A binder for this bacterial transcriptional regulator had to deal with a surface of mixed chemistry, where aromatic and aliphatic side chains lay among charged ones and loops exposed backbone groups able to form hydrogen bonds. The starting design was a 75-residue minibinder. Nothing was measured: all structures and effects on binding were predicted by a model.

Target sequence: MEEKLDFSKIPFEYPMCLNQQCPKASTCLRQLTAQSIPEDTNYLVIVNPKKLPVQQETCLYYRSNVKIRFAKGFIGILESLPHKQMQVVIARLIIFFDRRTYYRVRKGERLLSPSEQKSILNILRSCGIAQPQDFDAYIEIYDW

Starting binder: IIAEDEVIVYYAGSPYPYIVRRSELPAALREFLEEAEREQAARGEPIRARREIEYAGKRYRARYTGEVLQLQRAA

The predicted pose of the binder on its target:
Amino acid sequence: MEEKLDFSKIPFEYPMCLNQQCPKASTCLRQLTAQSIPEDTNYLVIVNPKKLPVQQETCLYYRSNVKIRFAKGFIGILESLPHKQMQVVIARLIIFFDRRTYYRVRKGERLLSPSEQKSILNILRSCGIAQPQDFDAYIEIYDW
Amino acid sequence: IIAEDEVIVYYAGSPYPYIVRRSELPAALREFLEEAEREQAARGEPIRARREIEYAGKRYRARYTGEVLQLQRAA
Repeated sequence: MEEKLDFSKIPFEYPMCLNQQCPKASTCLRQLTAQSIPEDTNYLVIVNPKKLPVQQETCLYYRSNVKIRFAKGFIGILESLPHKQMQVVIARLIIFFDRRTYYRVRKGERLLSPSEQKSILNILRSCGIAQPQDFDAYIEIYDW
Repeated sequence: IIAEDEVIVYYAGSPYPYIVRRSELPAALREFLEEAEREQAARGEPIRARREIEYAGKRYRARYTGEVLQLQRAA
């Protein structure tokens, strides 16, 4: 049995989709959220049915139910490095992110996408850090 | 998956989620979340709260669902 989406985690006024004839309905977040509506919900925001594609056209409102694995912070990576290596890594990460973003992603306030995670690991390898590294935490979030 | 004292925040114009400790939110936002949670406790209903909130000289439309806080600039 597929686990239902937790309604408390669905963004406020998330546009839902009621078109059960959609060929992608089983993997679309907008359709799946509609299936999780509590009985005491009085109002919904839905995609305007007139905006939905006719006959096999691509839906502009499709949202896959695949969770994205974000990373939260990399202070642990930096603390594991010898001081000289750490300074080189920090300099390269500041170039990659800019200074403001670097501090926010380092401390875990702004989450890191999978591609950003890969870029950080590539920078570490380019600085001679070949061992596998883990970010401080990981959080899986739907791409709403 | 997030800690009890944290909230997921989506800022207008940014595709990236933020994880913010409740204690680090501006007081107006923290009070909004707390009031919404008190109302949910009193009614036994899911949280679906919204409020226009001003902080740092800017006005925001805030929407809260219990773990997710959405902020959009008000006109």

Each design was made from the baseline, the best binder up to that point, and compared with it. Residues below belong to the binder unless assigned to the target.

The first design carried E45K/T65S. E45, in a loop, had no stable target contact, while T65, on strand 4, lay against target F12 and hydrogen-bonded to the backbone of target S8 and I10. Here the pair raised predicted binding and became the baseline. S65 kept the target I10 and F12 contacts, and G66 gained a backbone hydrogen bond to target S8. The smaller serine may have let the backbones approach, although neither mutation was isolated.

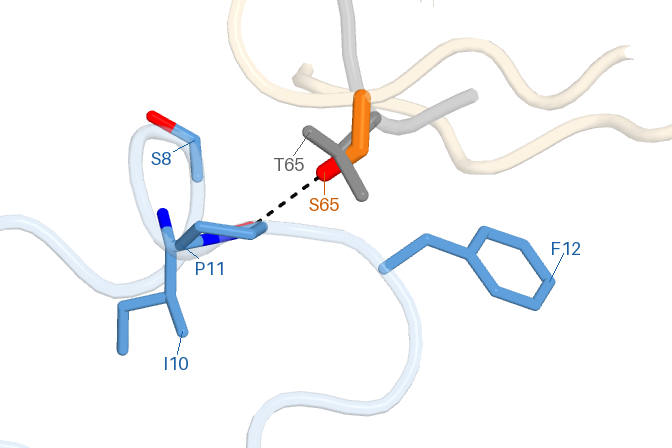
T65S is shown with target S8, I10, P11 and F12, with the old side chain gray, the new one orange and the target residues blue. Dashes in these pictures mark polar contacts in a single prediction; the text counts only contacts that most of the models share.

V68I/L71I changed two strand 5 residues that lacked persistent target contacts. Predicted binding of the target improved, and both mutations were carried forward. I68 grazed target K9, P11 and W144, while I71 made no lasting contact. A little extra nonpolar surface at 68 may have helped, but the two effects could not be separated.

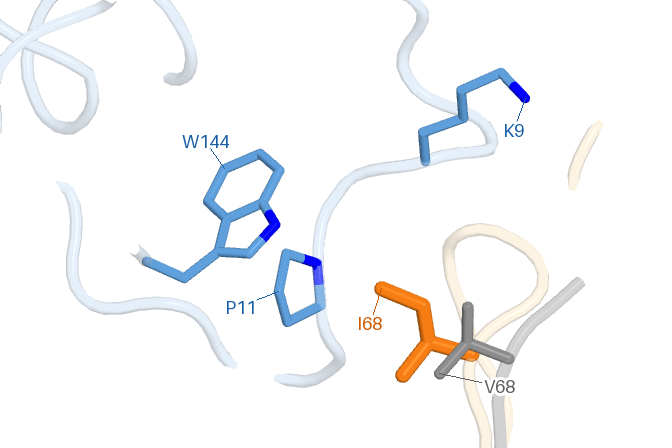
V68I is shown with target K9, P11 and W144.

K45R/S65F replaced a lysine that by then formed a salt bridge with target D40, and the serine touching target I10 and F12. Compared with the baseline, this design produced much looser predicted binding and was discarded. R45 lost the bridge, F65 lay against target K9, P11 and F12, and the binder shifted, separating E6 from target K72. The ring may have been too bulky for this position.

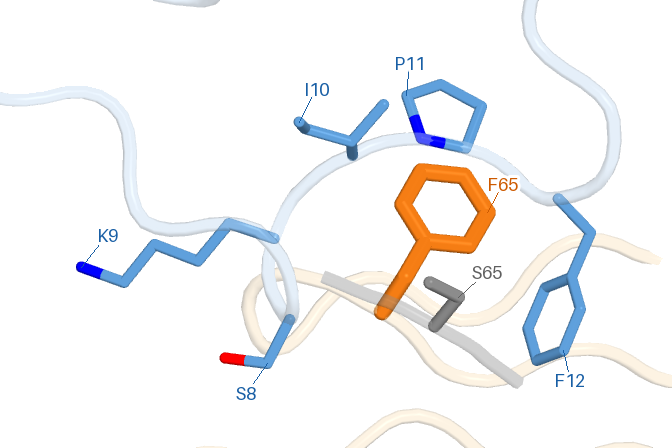
S65F is shown with target residues S8 through F12.

I53V shortened a strand 3 residue with no stable target contact. Taken on its own, it appeared to favor binding in the model, and it joined the baseline. V53 also made no contact, but P46 and R48 gained hydrogen bonds to target S8 and F7, respectively, while Y16 and S65 lost theirs to target E116 and I10. Any benefit was presumably indirect.

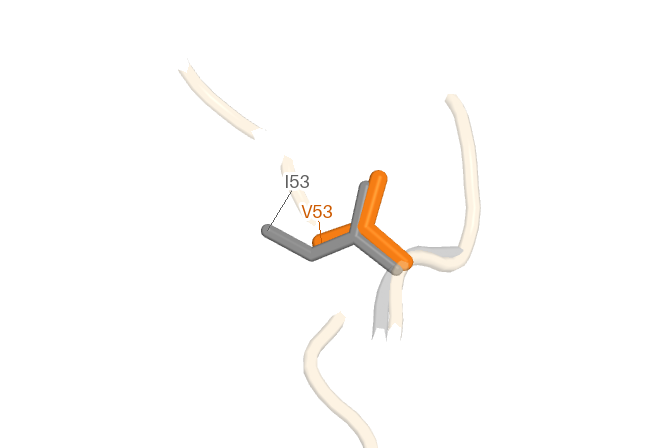
I53V is shown with the old binder laid onto the new pose and no target residue close enough to draw.

Y16R/Y18R exchanged a loop tyrosine resting on target R110 and a strand 2 tyrosine resting on target E109 and R110. In our computational screen, the pair was predicted to weaken binding greatly and was not kept. The model could not place the binder reliably, so new contacts could not be assigned. Added positive charge beside target R110, in place of two rings, was a plausible cause.

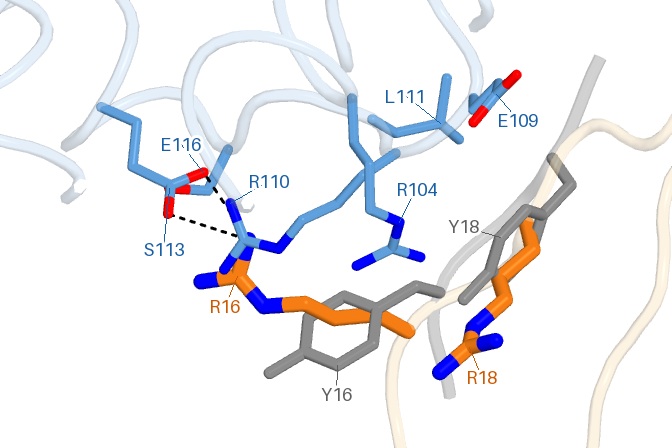
Y16R/Y18R is shown with target R104, E109, R110 and E116.

S65W put the largest side chain where serine touched target K9 and F12. Here the mutation sharply lowered predicted binding, and serine was retained. W65 reached target I10, P11, F12 and W144, but I68 lost target W144 and Q70 lost its hydrogen bond to the target F12 backbone. The indole probably made its contacts by displacing its neighbors.

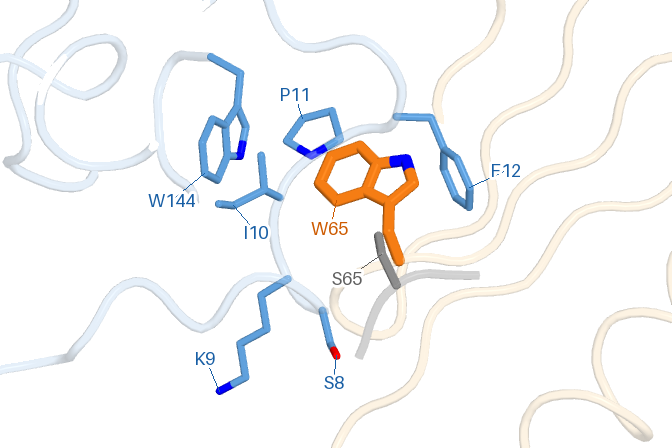
S65W is shown with target residues S8 through F12 and W144.

P17Y altered a loop proline that sat against target F70, L111 and I141, with a backbone hydrogen bond to target L111. Predicted binding deteriorated severely, so proline stayed. Y17 preserved those contacts and added a hydrogen bond to the target Y142 backbone, but Y18, I68 and Q70 each lost packing. The compact, rigid proline may have held the loop in a shape that suited the wider interface.

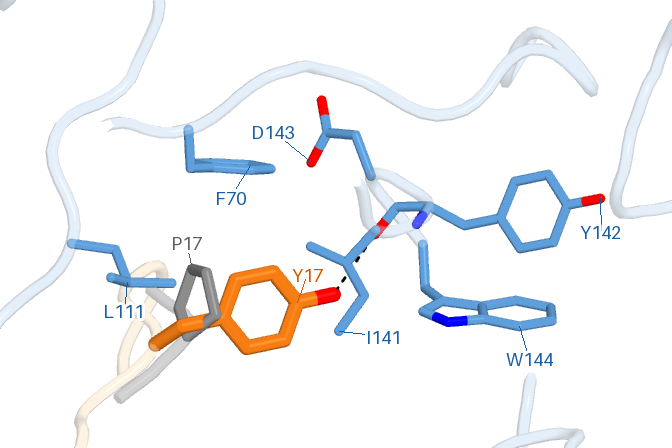
P17Y is shown with target F70, L111, I141 and Y142.

Q70V replaced a strand 5 glutamine that lay on target P11 and F12 and hydrogen-bonded to the latter's backbone. Relative to the baseline, it gave far looser predicted binding and was dropped. V70 made no stable contact, and P46 and R48 lost hydrogen bonds. Valine apparently lacked the reach and polar tip needed here.

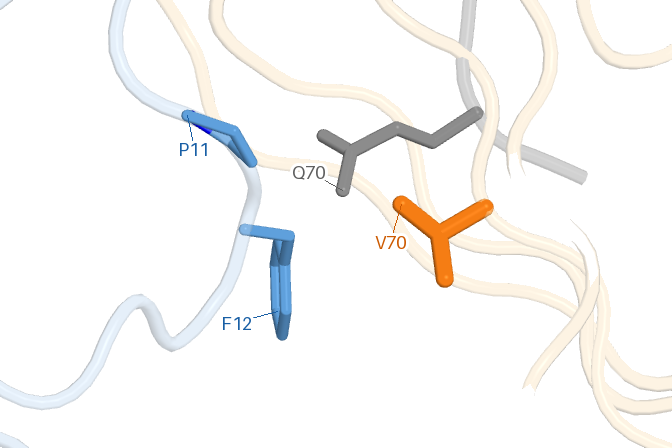
Q70V is shown with target P11 and F12.

Y18F/I47A removed the hydroxyl from the tyrosine on target E109 and R110 and trimmed a loop residue that brushed target S8. Taken together, the mutations appeared to disfavor binding in the model and were not adopted. Both new residues kept the old contacts, although P46 lost its hydrogen bond to target S8. The contacts did not reveal which mutation was responsible.

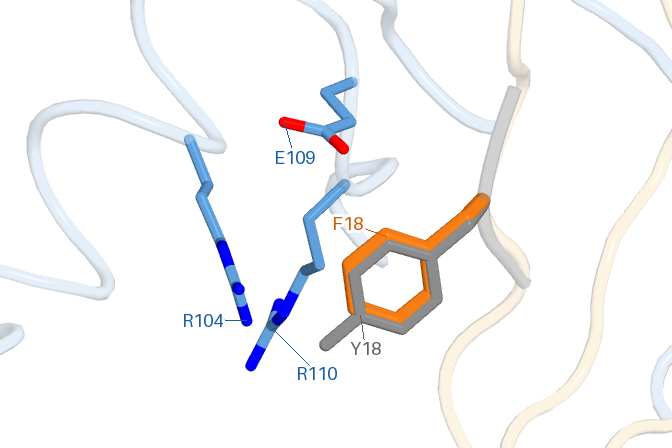
Y18F is shown with target R104, E109 and R110.

S65F was next made alone, replacing the serine against target K9 and F12. It was predicted to weaken binding greatly and was set aside. F65 spread across target K9 through F12, while R48 lost its hydrogen bond to target F7, and I68 and Q70 lost packing. As with tryptophan, a large ring seemed to crowd the surrounding residues.

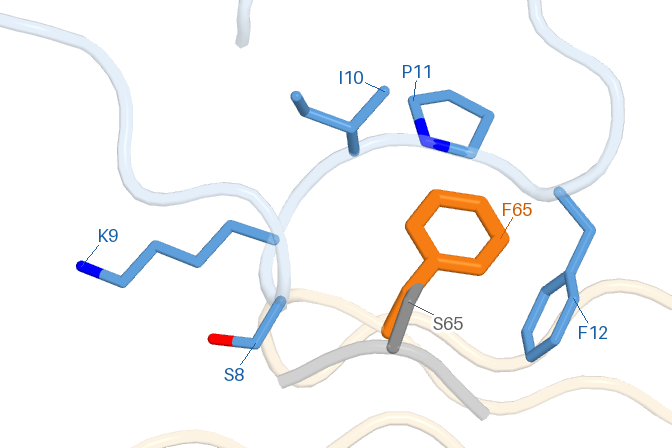
S65F is shown with target residues S8 through F12.

P17I/P46W replaced two loop prolines, the first on target F70, L111 and I141, the second touching target K9 and hydrogen-bonded through its backbone to target S8. Here predicted binding fell steeply, and the baseline stood. I17 kept the proline's contacts, whereas W46 lay on target F7 and S8 without the hydrogen bond. Either loop may have suffered from losing its backbone constraint.

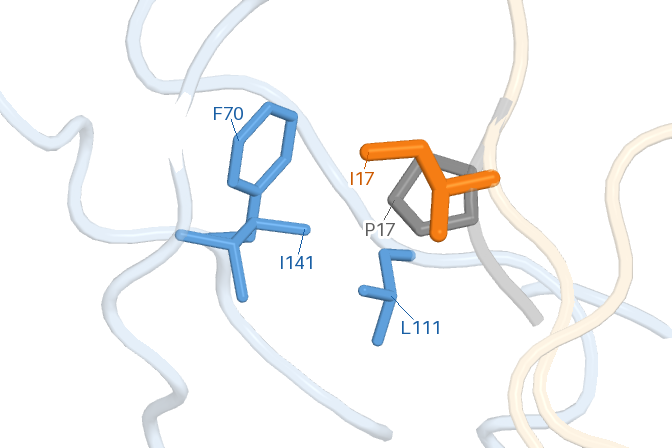
P17I is shown with target F70, L111 and I141.

R48M changed a strand 3 arginine that lay along target F7, S8 and F12 and hydrogen-bonded to the backbone of target F7 and I10. Modelled binding deteriorated greatly, and arginine was kept. M48 touched only target F12, and R63 lost its salt bridge with target E13. Methionine offered a long chain but no donors for backbone carbonyls, which probably explained the loss.

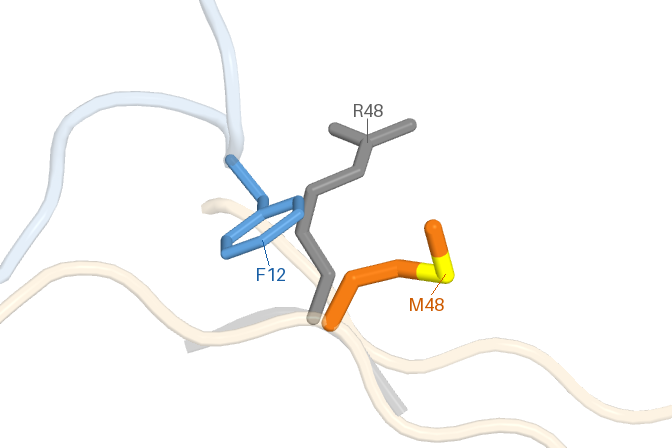
R48M is shown with target F12, with the old binder laid onto the new pose.

I19V/R48Y combined another replacement of that arginine with the shortening of I19, which lay on target K72, L111 and I139 and paired its backbone with target E109. Against the baseline, the pair produced looser predicted binding and was discarded. V19 lost target I139, and Y48 kept only target F12. Both losses could have contributed, and the contacts did not explain why the penalty was milder than for R48M.

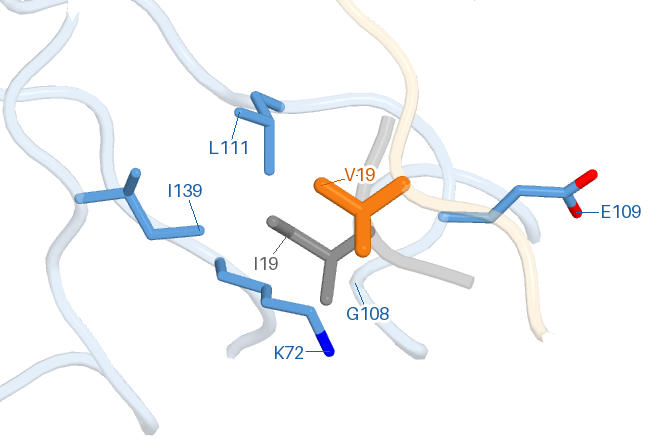
I19V is shown with target K72, E109, L111 and I139.

R48Y/R63P replaced both the arginine bonded to the target backbone and R63 on strand 4, which touched target F12 and formed a salt bridge with target E13. Together they appeared to disfavor binding strongly in the model, and neither was retained. Y48 lay against target F7 and P38, while P63 only skimmed target S8 and I10. Both arginines' polar contacts were gone, and proline may also have distorted the strand.

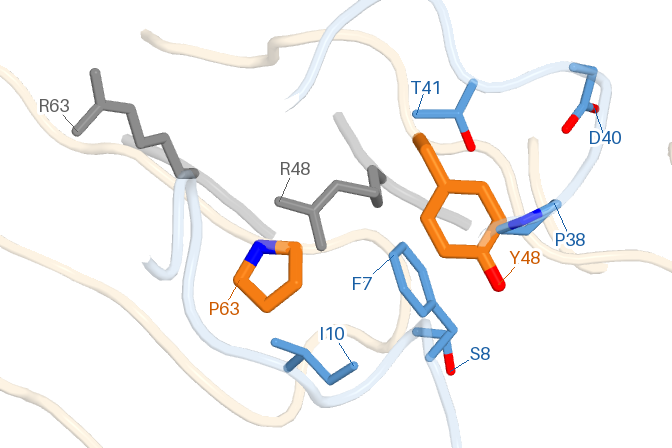
R48Y/R63P is shown with target F7, S8, I10 and P38, with the old binder laid onto the new pose.

Y16R/S65N changed the tyrosine on target R110 and the serine on target K9 and F12. The design was predicted to weaken binding substantially and was not pursued. R16 formed a salt bridge with target E116 but sat beside the like-charged target R110. N65 hydrogen-bonded to the target K9 backbone but left target F12. Repulsion or lost packing may have outweighed the new bonds.

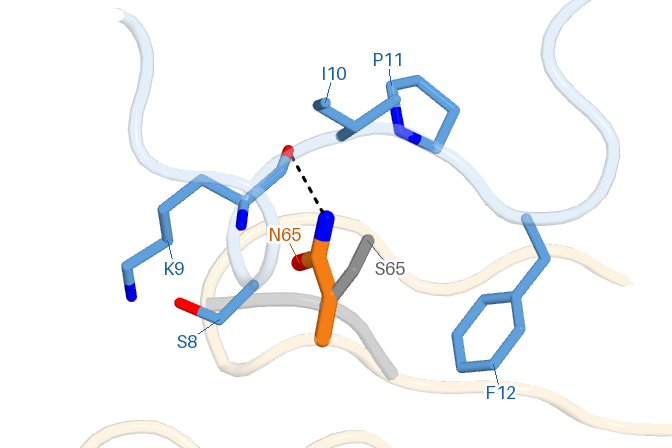
S65N is shown with target residues S8 through F12.

Y10N replaced a strand 1 tyrosine that rested on target W144. Here the mutation lowered predicted binding by a wide margin, and tyrosine stayed. N10 had no stable contact, and P46 and R48 lost hydrogen bonds. A short amide presumably could not substitute for ring-to-ring packing.

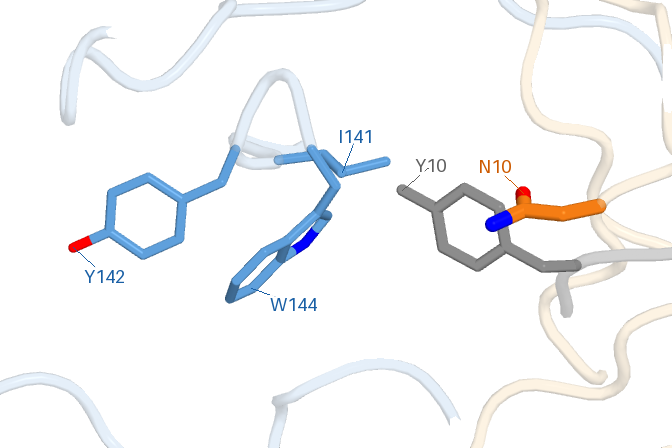
Y10N is shown with target I141, Y142 and W144.

P46M/G66A altered the proline contacting target S8 and K9 and a loop glycine lightly touching the same residues. Predicted binding deteriorated sharply, leaving the baseline unchanged. M46 lay on target S8 without the hydrogen bond, A66 just reached that residue, and R48 lost its bonds to target F7 and I10. Either mutation might have reshaped a loop enough to misalign the arginine.

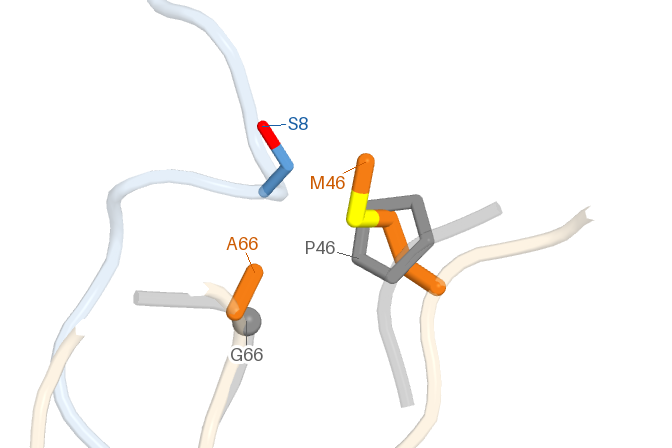
P46M/G66A is shown with target S8, with the old binder laid onto the new pose.

S65N/Q70V changed the serine on target K9 and F12 and the glutamine on target P11 and F12. Compared with the baseline, it produced much looser predicted binding and was dropped. N65 only grazed target P11, and V70 again made no lasting contact. Because Q70V alone had a large predicted cost, the role of asparagine remained uncertain.

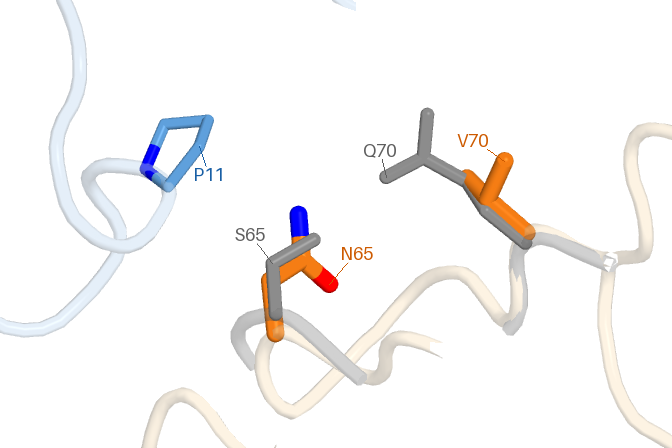
S65N/Q70V is shown with target P11, with the old binder laid onto the new pose.

R48L placed a branched hydrocarbon where arginine contacted target F7, S8, I10 and F12. On its own, it appeared to disfavor binding strongly in the model and was not adopted. L48 merely brushed target S8, and the bridge from R63 to target E13 was lost. Like methionine and tyrosine, leucine apparently could not replace the guanidinium's hydrogen bonds.

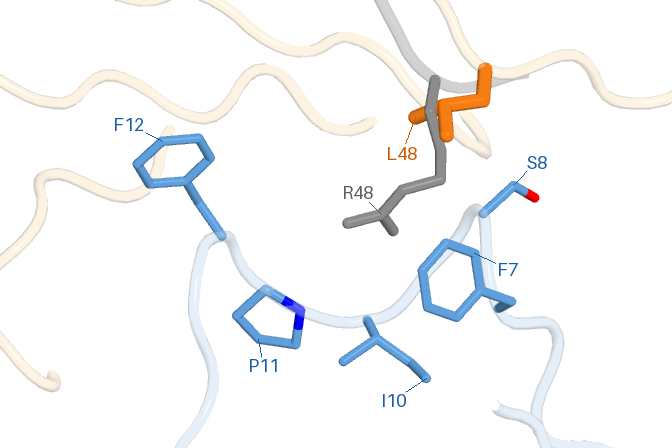
R48L is shown with target F7, S8, I10, P11 and F12.

The best design overall was the baseline reached with I53V, carrying E45K/I53V/T65S/V68I/L71I. It was predicted to bind far better than the start, with a confidently modelled interface.

Final binder: IIAEDEVIVYYAGSPYPYIVRRSELPAALREFLEEAEREQAARGKPIRARREVEYAGKRYRARYSGEILQIQRAA

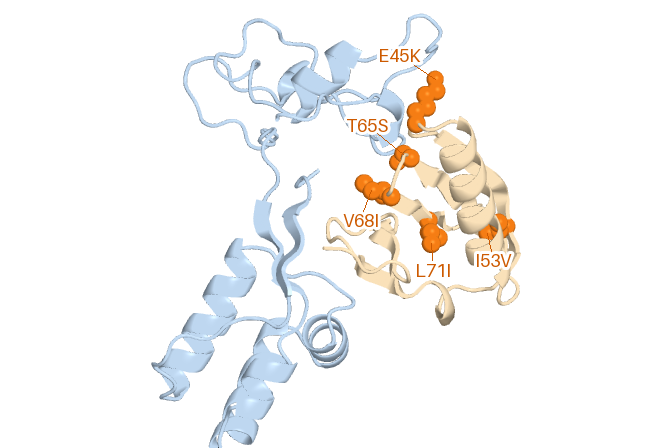
The final complex is shown with the target pale blue, the binder pale orange and the side chains that differ from the start as orange spheres.

The predictions favored a binder that engaged two regions. Along target F7 through E13, they favored side chains that both packed and made polar contacts: arginine at 48 and glutamine at 70 for the target backbone, and arginine at 63 for target F12 and E13. A small serine at 65 suited the space among them, with P46 on target S8 and K9. Nearby, target W144 was met by the ring of Y10 and by I68.

In the second region, the predictions favored a compact proline at 17 against target F70, L111 and I141, tyrosines at 16 and 18 over target R110, and isoleucine at 19 reaching target I139. Backbone hydrogen bonds from 17 and 19 and a salt bridge from E6 to target K72 completed this face. The preferences at 16, 18, 19, 46 and 63 rested on paired mutations and were less certain.

The predictions argued against large rings at 65, tyrosine at 17, nonpolar replacements at 48 or 70, loss of the ring at 10 and, more tentatively, added positive charge beside target R110. New contacts at one position were generally not favored when they cost the contacts around it.